Design review: an antibody Fv against a bacterial DUF4258 domain-containing protein

The target is a DUF4258 domain-containing protein from Bacteria; the sequence shown may be one domain of it.

Target sequence: MKAPKLGRQELLNRVSLALTTGEYRILPHARQRCSERDVSLPDIEVVLEQGHHVPRRDRYDERLFNWSYCFEGQSVDGMPLRVIVAFEGWMLVVTVVRLGGGLEG

Starting antibody Fv, heavy and light chains, each numbered sequentially: VH: QVHLVQSGAEVKKPGASVKVSCKASGYISTDYIIHWVRQAPGQRLEWMGWINNGYEVIRYSQKFQDRVTITRDTSASTAYMELSSLRSEDTAVYYCALMMATNGIPGMHIWGQGTMVTVSS VL: DIVMTQSPDSLAVSLGERATINCKSSQNLQLSDKGDNPLAWYQQKPGQPPKLLFYWATTRASGVPDRFSGSGSGTDFTLTISSLQAEDVAVYYCHQFYQLPFTFGGGTKVEIK

In silico complex, binder last:
């Protein structure tokens, strides 16, 4: 049975709580993507704190057996980023995408 | 079981610095956060900051931000809290406390024994 | 900063009787309509570090006796000891993990009457 999808307000509260308490991890794939694209941990944090939820890009992740949630915003230096998160106790940063050439709308 | 063992009591003069260590020992199977909390005699507990065990993120209480430095040594499983420009009102027991990554539990369930720091002229 | 206010400051209770400790926050701590409240209770005996009793306001930590219960939500929280035992003499603190800086209540000293 698939885990239920978080409602918007609960999602925002869980993300905010994870950043406040430090209960999050950057998964190996996301860390590799950050290295490849010069994305720092503060860049991820600012997108999650100040960006916006993109519900149309939320999807069930079969590897995690749970929903992943898409956030978009700008890095500290204004680089447009997409940050994908999920929850397994702590918040997981699943992947990061640098939005080059144009933002998806 | 994880245990936190702190460095011994210290007596300091005003204007000095103190660095308290907190060594985690025992079985640790997951990520954890080390919090630093102090308690002046007869006063409430006061949160100072936390460090993620991955040493990726540190957060400070704004009250202490200009004077406190939290660090860690991964090879020794030890966290440190250094408080500079000490004043008499910094006289307190300083605790480290551990929060484990177990289903998002917001609570400090393992505490060190405390380190008494006395600041007197 | 969120101010955590406990009452009473001290409480004398006969052995086997009920002890009730209140904690009030200056802000609503409830995260969702599911009632998640990032509030913890700690017990501190003389000369010892604090010990976690409850988290999420109502969830008992491992090894905490059944006579302890945590209740409340939003701004009003209660720790109850249904039948006070000698070993329950301590100071009790509430603590919020809702926003930085994390803050503690002023404590409630529980004594035997």
């Amino acid at each position: 049975m698939k885990a239920p999808k978080l409602g918007r307000q609960e999602l925002l509260n869980r993300v905010s709580l994870a950043l406040t308490t430090g209960e999050y991890r950057i998964l190996p794939h996301a860390r590799q993507r950050c290295s490849e694209r010069d994305v720092s941990l503060p860049d991820i944090e600012v997108v999650l704190e100040q960006g916006h939820h993109v519900p149309r890009r939320d999807r069930y992740d079969e590897r995690l057996f749970n929903w992943s949630y898409c956030f978009e915003g700008q890095s500290v230096d204004g680089m447009p980023l997409r940050v994908i998160v999920a929850f397994e106790g702590w918040m997981l940063v699943v992947t990061v995408v640098r939005l080059g050439g144009g933002l998806e709308g | 079981q994880v245990h936190l063992v702190q460095s011994g009591a210290e007596v300091k003069k005003p204007g000095a610095s103190v660095k308290v260590s907190c060594k985690a020992s025992g079985y640790i199977s997951t990520d954890y956060i080390i919090h630093w909390v102090r308690q002046a005699p007869g006063q409430r507990l006061e949160w100072m900051g936390w460090i993620n065990n991955g040493y990726e993120v540190i957060r400070y209480s704004q009250k202490f931000q200009d004077r406190v430095t939290i660090t860690r040594d991964t090879s020794a499983s030890t966290a440190y809290m250094e408080l500079s420009s000490l004043r008499s009102e910094d006289t307190a027991v300083y605790y480290c406390a551990l929060m484990m990554a177990t289903n998002g539990i917001p609570g400090m369930h393992i505490w060190g024994q405390g380190t008494m720091v006395t600041v007197s002229s | 900063d969120i101010v955590m206010t406990q009452s009473p400051d001290s409480l004398a209770v006969s052995l086997g009787e009920r002890a009730t400790i209140n904690c009030k926050s200056s802000q609503n701590l409830q995260l969702s309509d599911k009632g998640d409240n990032p509030l913890a209770w700690y017990q501190q005996k003389p000369g010892q570090p604090p010990k976690l009793l409850f988290y999420w306001a109502t969830t008992r930590a491992s090894g905490v006796p059944d006579r302890f219960s945590g209740s409340g939500s939003g701004t009003d929280f209660t720790l109850t000891i249904s039948s006070l035992q000698a070993e329950d003499v301590a100071v009790y603190y509430c603590h919020q993990f809702y926003q930085l800086p994390f803050t503690f209540g002023g404590g409630t000293k529980v004594e035997i009457k």

Every structure and every outcome below is computed, reflecting how good the interface is predicted to be, and no experiment stands behind any of it.

The binder is first changed by light-chain serine 32 to threonine, in the first light-chain loop. What follows for predicted binding is no net effect, and the template stays as it is. Ser32 only grazes the target's Glu10 and Asn13, and Thr32 makes no lasting contact with either. The two side chains are both small, polar and uncharged, so a near-neutral result is probably what such a light contact allows.

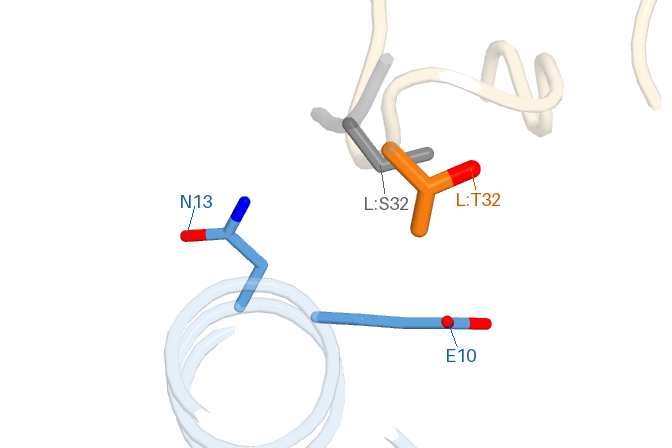
Light-chain serine 32 (gray) and threonine 32 (orange) beside target residues Glu10 and Asn13 (blue). Throughout, dashed lines are the polar contacts of just the one model drawn; the description keeps to bonds found in a majority of the models.

When introduced into this binder, light-chain proline 38 to lysine severely impairs predicted binding to the target. The template is kept. Pro38 sits in the first light-chain loop and lightly touches the target's Leu17. With Lys38 the model finds no reliable placement for the binder, so no new contacts can be read. A likely reason is that a long, positively charged side chain is a poor neighbor for greasy Leu17, where compact, nonpolar proline fits without cost.

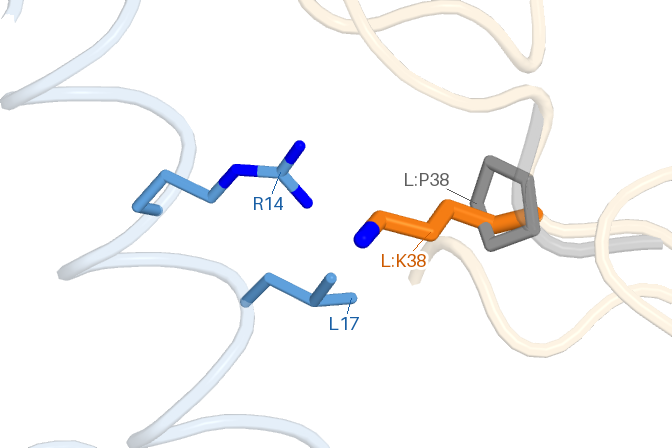
Light-chain proline 38 to lysine, with the variant laid onto the earlier design's pose, near target residues Arg14 and Leu17.

Consider heavy-chain tryptophan 50 to phenylalanine, which is predicted to worsen binding by a wide margin, leaving the template unchanged. Trp50, in the second heavy-chain loop, does two jobs: its side chain hydrogen-bonds to the backbone of the target's Thr20, and its broad ring covers Thr21 and Gly22. The Phe50 candidate has no dependable predicted pose. Phenylalanine is still aromatic, but it is smaller and has no polar group with which to make that hydrogen bond, which probably accounts for the loss.

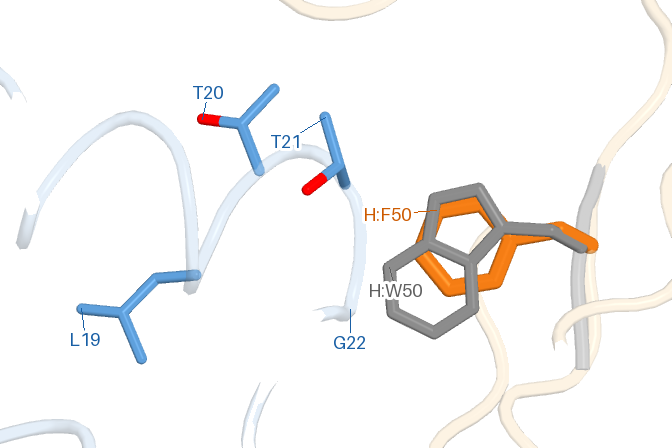
Heavy-chain tryptophan 50 to phenylalanine, with the variant laid onto the earlier design's pose, near target residues Leu19, Thr20, Thr21 and Gly22.

Heavy-chain isoleucine 33 to leucine together with heavy-chain asparagine 52 to aspartate, when compared with the template, produces much looser predicted binding. Neither mutation is carried forward. Ile33, in the first heavy-chain loop, rests against the target's Gly22 and Trp90; Asn52, in the second, hydrogen-bonds through its side chain to the backbone of Gly22. The model cannot place this candidate with confidence. The aspartate puts a negative charge where a neutral amide had been, which may disturb the bond to Gly22, but the pair was tried together and the blame cannot be divided.

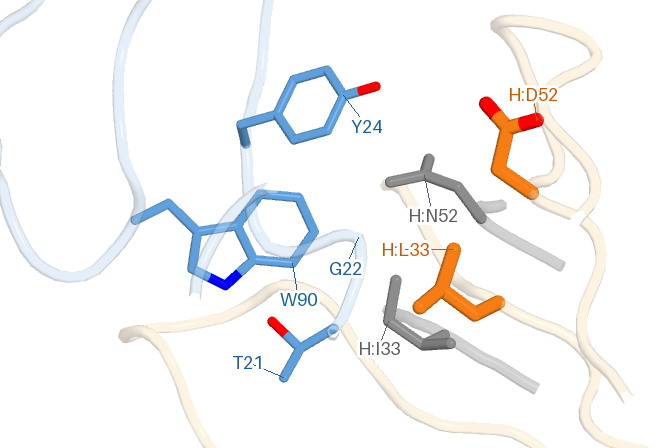
Heavy-chain isoleucine 33 to leucine and asparagine 52 to aspartate, near target residues Thr21, Gly22, Tyr24 and Trp90.

The binder is next changed by three mutations at once: heavy-chain tyrosine 32 to tryptophan, heavy-chain alanine 101 to glycine, and light-chain glutamine 99 to alanine. What follows for predicted binding is heavy impairment, and the template stands. Before the change, Ala101 in the third heavy-chain loop lies against the target's Trp90, Tyr32 brushes the same tryptophan, and Gln99 in the third light-chain loop brushes Thr20. Afterward there is no trustworthy pose. Glycine has no side chain to offer Trp90, which may contribute, but nothing here isolates one mutation from the others.

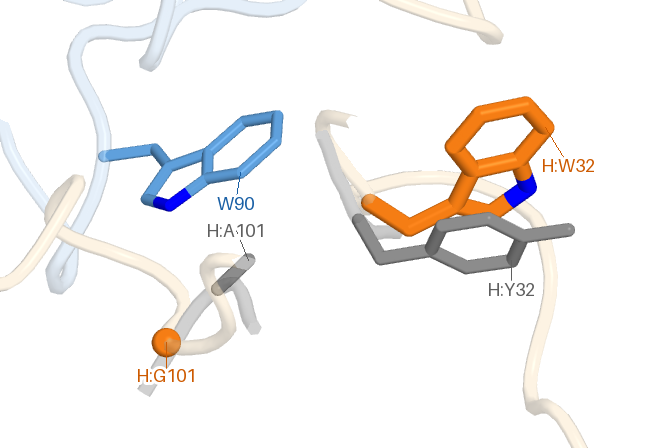
Heavy-chain alanine 101 to glycine and tyrosine 32 to tryptophan, with the variant laid onto the earlier design's pose, near target residue Trp90.

When introduced into this binder, light-chain tyrosine 98 to valine improves predicted binding to the target. Val98 joins the template. The position is in the third light-chain loop, where Tyr98 makes only slight contact with the target's Thr20. Val98 touches Thr20 just as lightly and adds an equally slight contact with Leu17. A small nonpolar side chain plausibly suits the neighborhood of Leu17, though contacts this faint do not really explain the gain.

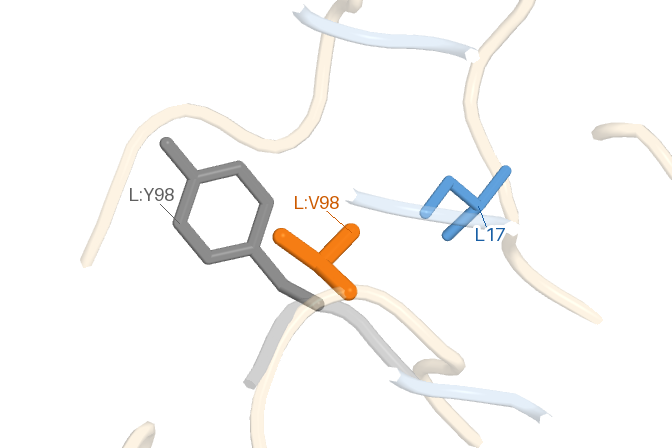
Light-chain tyrosine 98 to valine, near target residue Leu17.

Consider the combination of heavy-chain methionine 99 to phenylalanine, light-chain aspartate 33 to glycine and light-chain glutamine 99 to lysine, which is predicted to improve binding. All three enter the template. Met99 had lain against the target's Glu23, and Phe99 has no settled contact. Asp33 had none, whereas Gly33 makes a backbone hydrogen bond to Gln9. Lys99 touches Thr20 as lightly as Gln99 did. Elsewhere, heavy-chain Thr102 now packs against Glu23, and the backbones of light-chain Ser32 and Val98 bond to Asn13 and Thr20. Against that, heavy-chain Asp31 loses its packing on Arg25 and Ala101 its packing on Trp90. The added light-chain bonds may outweigh those losses, but no single mutation can claim the credit.

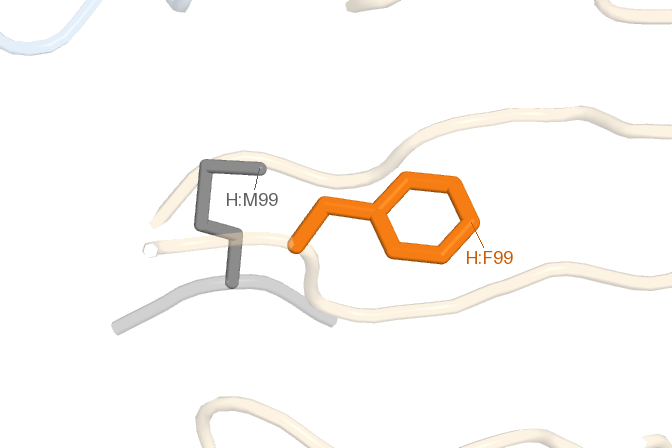
Heavy-chain methionine 99 to phenylalanine, with the old binder laid onto the new pose; no target residue is close enough to be drawn.

Heavy-chain isoleucine 33 to valine, when compared with the template, produces equivalent predicted binding, so isoleucine stays. Val33 keeps the packing on the target's Gly22 and Trp90 and gives up a contact with Glu23. Two light-chain backbone hydrogen bonds, from Gly33 to Gln9 and from Val98 to Thr20, also disappear from the model. Valine is only slightly smaller than isoleucine and just as nonpolar, which probably explains why the main packing survives.

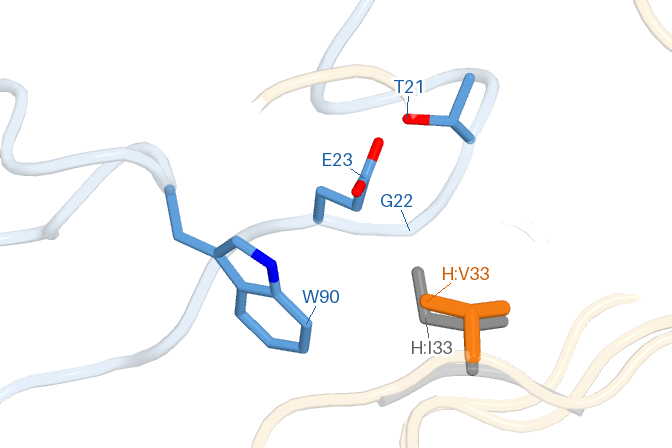
Heavy-chain isoleucine 33 to valine, near target residues Thr21, Gly22, Glu23 and Trp90.

The binder is changed by light-chain serine 32 to glycine, phenylalanine 97 to leucine and phenylalanine 102 to proline. What follows for predicted binding is severe impairment, and none of the three is kept. Gly32 loses the backbone hydrogen bond to the target's Asn13. Leu97 contacts Thr21 where Phe97 had covered Leu17, and Pro102 holds Thr20 but lets go of Thr21. The Gly33 bond to Gln9 and the heavy-chain Thr102 packing on Glu23 go as well, while Phe99 gains contact with Glu23. Removing two aromatic rings probably strips away useful nonpolar surface, though the three effects cannot be separated.

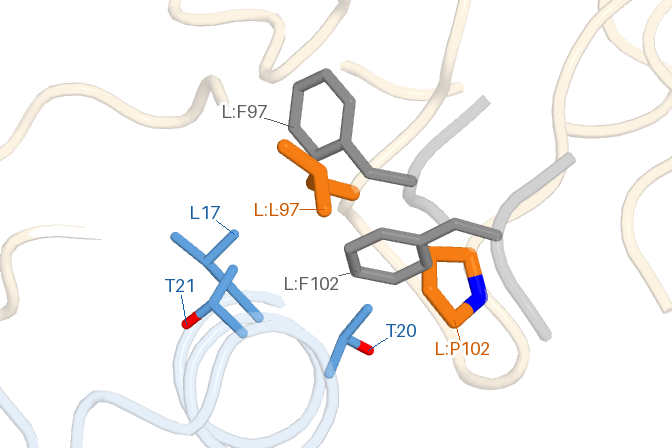
Light-chain phenylalanine 97 to leucine and phenylalanine 102 to proline, near target residues Leu17, Thr20 and Thr21.

When introduced into this binder, heavy-chain tyrosine 32 to arginine impairs predicted binding to the target, and the template keeps its tyrosine. Tyr32 only skims the target's Trp90, whereas Arg32 packs firmly against it. On contacts alone this looks like a gain, so the listed contacts do not explain the result. It is a useful reminder that more contact at one residue need not mean a better predicted interface.

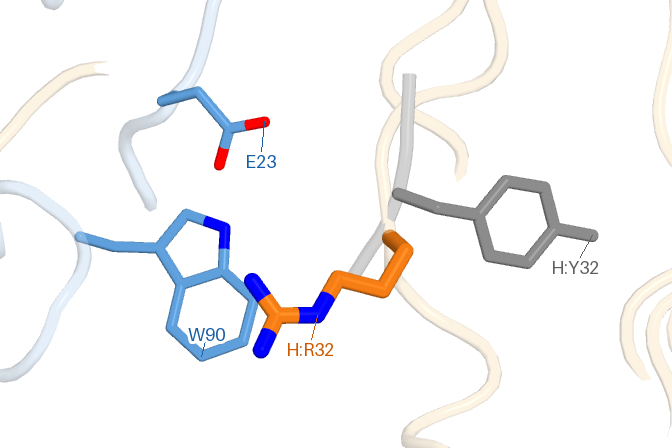
Heavy-chain tyrosine 32 to arginine, near target residues Glu23 and Trp90.

Consider heavy-chain aspartate 31 to tyrosine with light-chain leucine 100 to methionine, a pair predicted to worsen binding; the template does not change. Asp31 forms a salt bridge with the target's Arg25 and packs on Trp90. Tyr31 keeps Trp90 and packs on Arg25, but offers it a hydrogen bond in place of the salt bridge. Met100 only grazes Thr20, which Leu100 had covered. Heavy-chain Thr102 also loses Glu23, and the Val98 backbone bond to Thr20 is gone. Losing a negative charge opposite Arg25 is a likely cost, but the methionine may share in it.

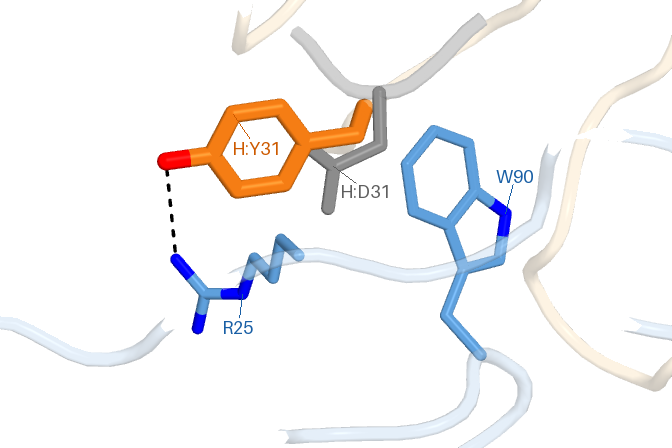
Heavy-chain aspartate 31 to tyrosine, near target residues Arg25 and Trp90.

Heavy-chain alanine 101 to leucine with heavy-chain glycine 104 to leucine, when compared with the template, produces tighter predicted binding, and both mutations are carried forward. Ala101 had only a slight contact with the target's Glu23; Leu101 packs on Thr21 and makes a backbone hydrogen bond to Glu23. Gly104 had no lasting contact, and Leu104 packs on Gly89 and Trp90. The light-chain backbone bonds from Gly33 and Val98 are absent here. Two larger nonpolar side chains probably give the third heavy-chain loop more surface to bury, but the pair was not split.

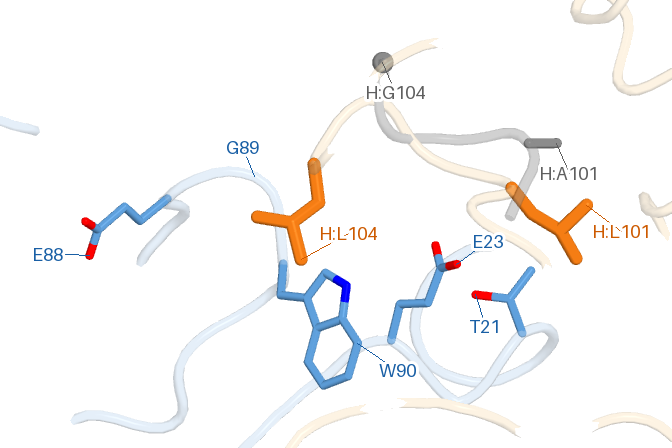
Heavy-chain alanine 101 to leucine and glycine 104 to leucine, near target residues Thr21, Glu23, Glu88, Gly89 and Trp90.

The binder is changed by heavy-chain tyrosine 55 to asparagine, in the second heavy-chain loop. What follows is a predicted enhancement of binding, and Asn55 enters the template. The trade is surprising on its face. Tyr55 packs on the target's Arg25 and Ile26 and hydrogen-bonds to Arg31 and to the backbone of Ile26, while Asn55 packs only on Leu41. Elsewhere, heavy-chain Asn103 gains packing on Gly89 and light-chain Pro38 gains packing on Leu17. The smaller side chain may let the rest of the interface settle better, but the contacts do not prove it.

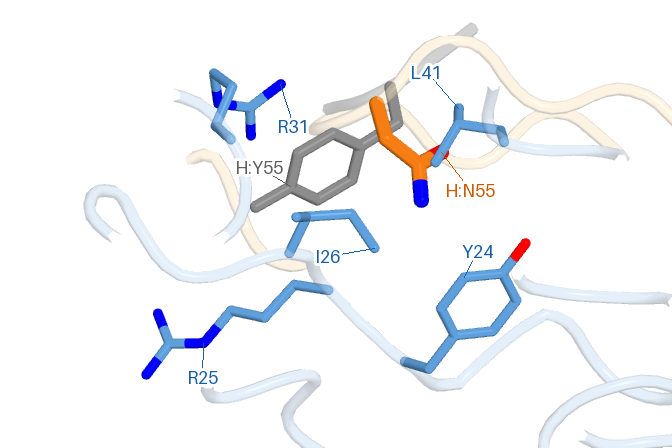
Heavy-chain tyrosine 55 to asparagine, near target residues Tyr24, Arg25, Ile26, Arg31 and Leu41.

When introduced into this binder, heavy-chain isoleucine 33 to leucine and heavy-chain asparagine 103 to threonine together greatly impair predicted binding to the target. The template is retained. Leu33 still packs on the target's Gly22 and Trp90 and even adds Glu23. Asn103, in the third heavy-chain loop, had bonded through its backbone to Glu23 and packed on Gly89 and Trp90; Thr103 merely grazes Gly89. Heavy-chain Val57 loses Leu41, and Thr102 loses both Leu17 and its hydrogen bond to Glu23. The visible damage centers on the third loop, which hints at Asn103, but the pair leaves that open.

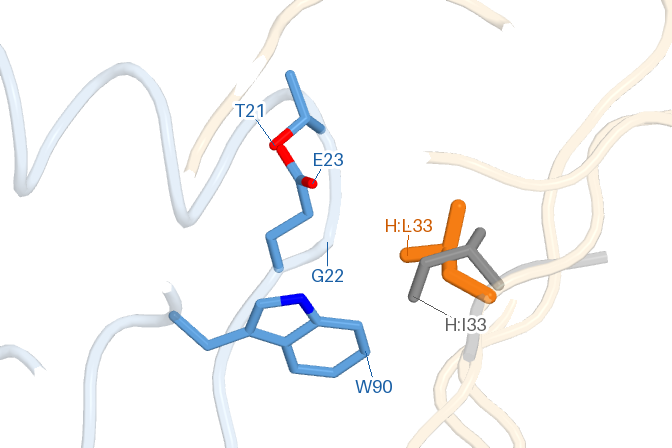
Heavy-chain isoleucine 33 to leucine, near target residues Thr21, Gly22, Glu23 and Trp90.

Consider light-chain glycine 33 to valine, which is predicted to worsen binding by a large margin, so glycine remains. Gly33 lightly touches the target's Gln9, and Val33 has no stable contact. Heavy-chain Ile33 and Phe99 gain Glu23, and Leu101 gains Trp90, but Leu101 loses its backbone bond to Glu23, Val57 loses Leu41 and Thr102 loses Leu17. Valine is bulkier and less flexible than glycine, so it may not fit this part of the first light-chain loop.

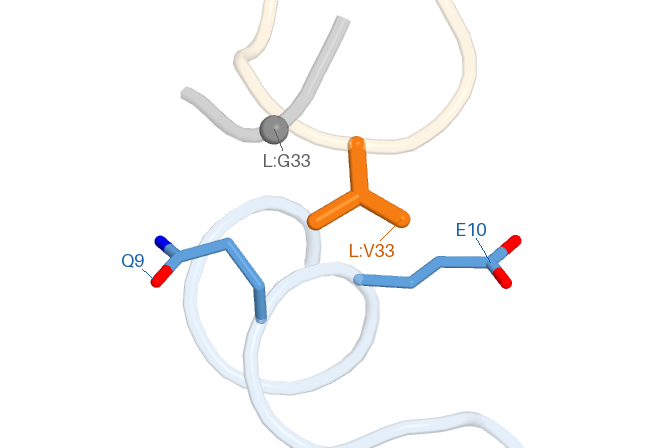
Light-chain glycine 33 to valine, near target residues Gln9 and Glu10.

The best design overall is therefore the template that took in heavy-chain Asn55, together with heavy-chain Phe99, Leu101 and Leu104 and light-chain Gly33, Val98 and Lys99. It is predicted to be far better than the starting Fv, with a confidently modelled interface.

Best design, heavy and light chains: VH: QVHLVQSGAEVKKPGASVKVSCKASGYISTDYIIHWVRQAPGQRLEWMGWINNGNEVIRYSQKFQDRVTITRDTSASTAYMELSSLRSEDTAVYYCALFMLTNLIPGMHIWGQGTMVTVSS VL: DIVMTQSPDSLAVSLGERATINCKSSQNLQLSGKGDNPLAWYQQKPGQPPKLLFYWATTRASGVPDRFSGSGSGTDFTLTISSLQAEDVAVYYCHQFVKLPFTFGGGTKVEIK

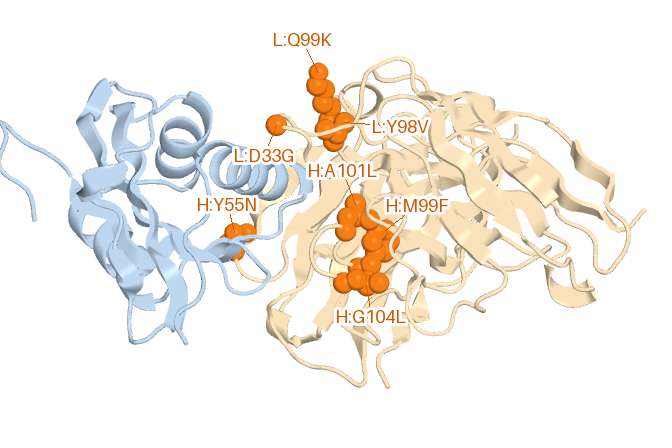
The whole complex, target in pale blue and binder in pale orange, with the side chains that differ from the start shown as orange spheres.

What the predictions favor for this target is a heavy chain that reads the stretch from Thr20 to Arg25 closely. Position 50 wants tryptophan, which can both pack and hydrogen-bond; phenylalanine falls far short. Position 31 favors a negative charge facing the target's Arg25, and position 52 a neutral asparagine bonding to the backbone of Gly22 and Tyr24, though both were tested only in pairs. Position 33 accepts isoleucine or valine against Gly22 and Trp90; leucine appears only in two poor pairs, so it is suspect rather than excluded. Position 32 is best left as tyrosine, and arginine there is unfavorable.

In the third heavy-chain loop, Leu101, Thr102 and Asn103 gather around the target's Glu23, with Asn103 also reaching Gly89 and Trp90. Leucines at 101 and 104 help as a pair, although Leu104 has no listed contact in the best design. At the edge, Asn55 and Val57 meet Leu41, and Arg59 pairs its positive charge with Glu45; 57 and 59 were never varied.

The light chain should offer nonpolar surface to the target's Leu17 and Thr20: Pro38, Trp56, Leu100 and Phe102, with small Val98 preferred to tyrosine. Keep glycine at 33 and avoid lysine at 38. Be wary of thinning the aromatic residues at 97 and 102, bearing in mind that they were changed only together and alongside Ser32.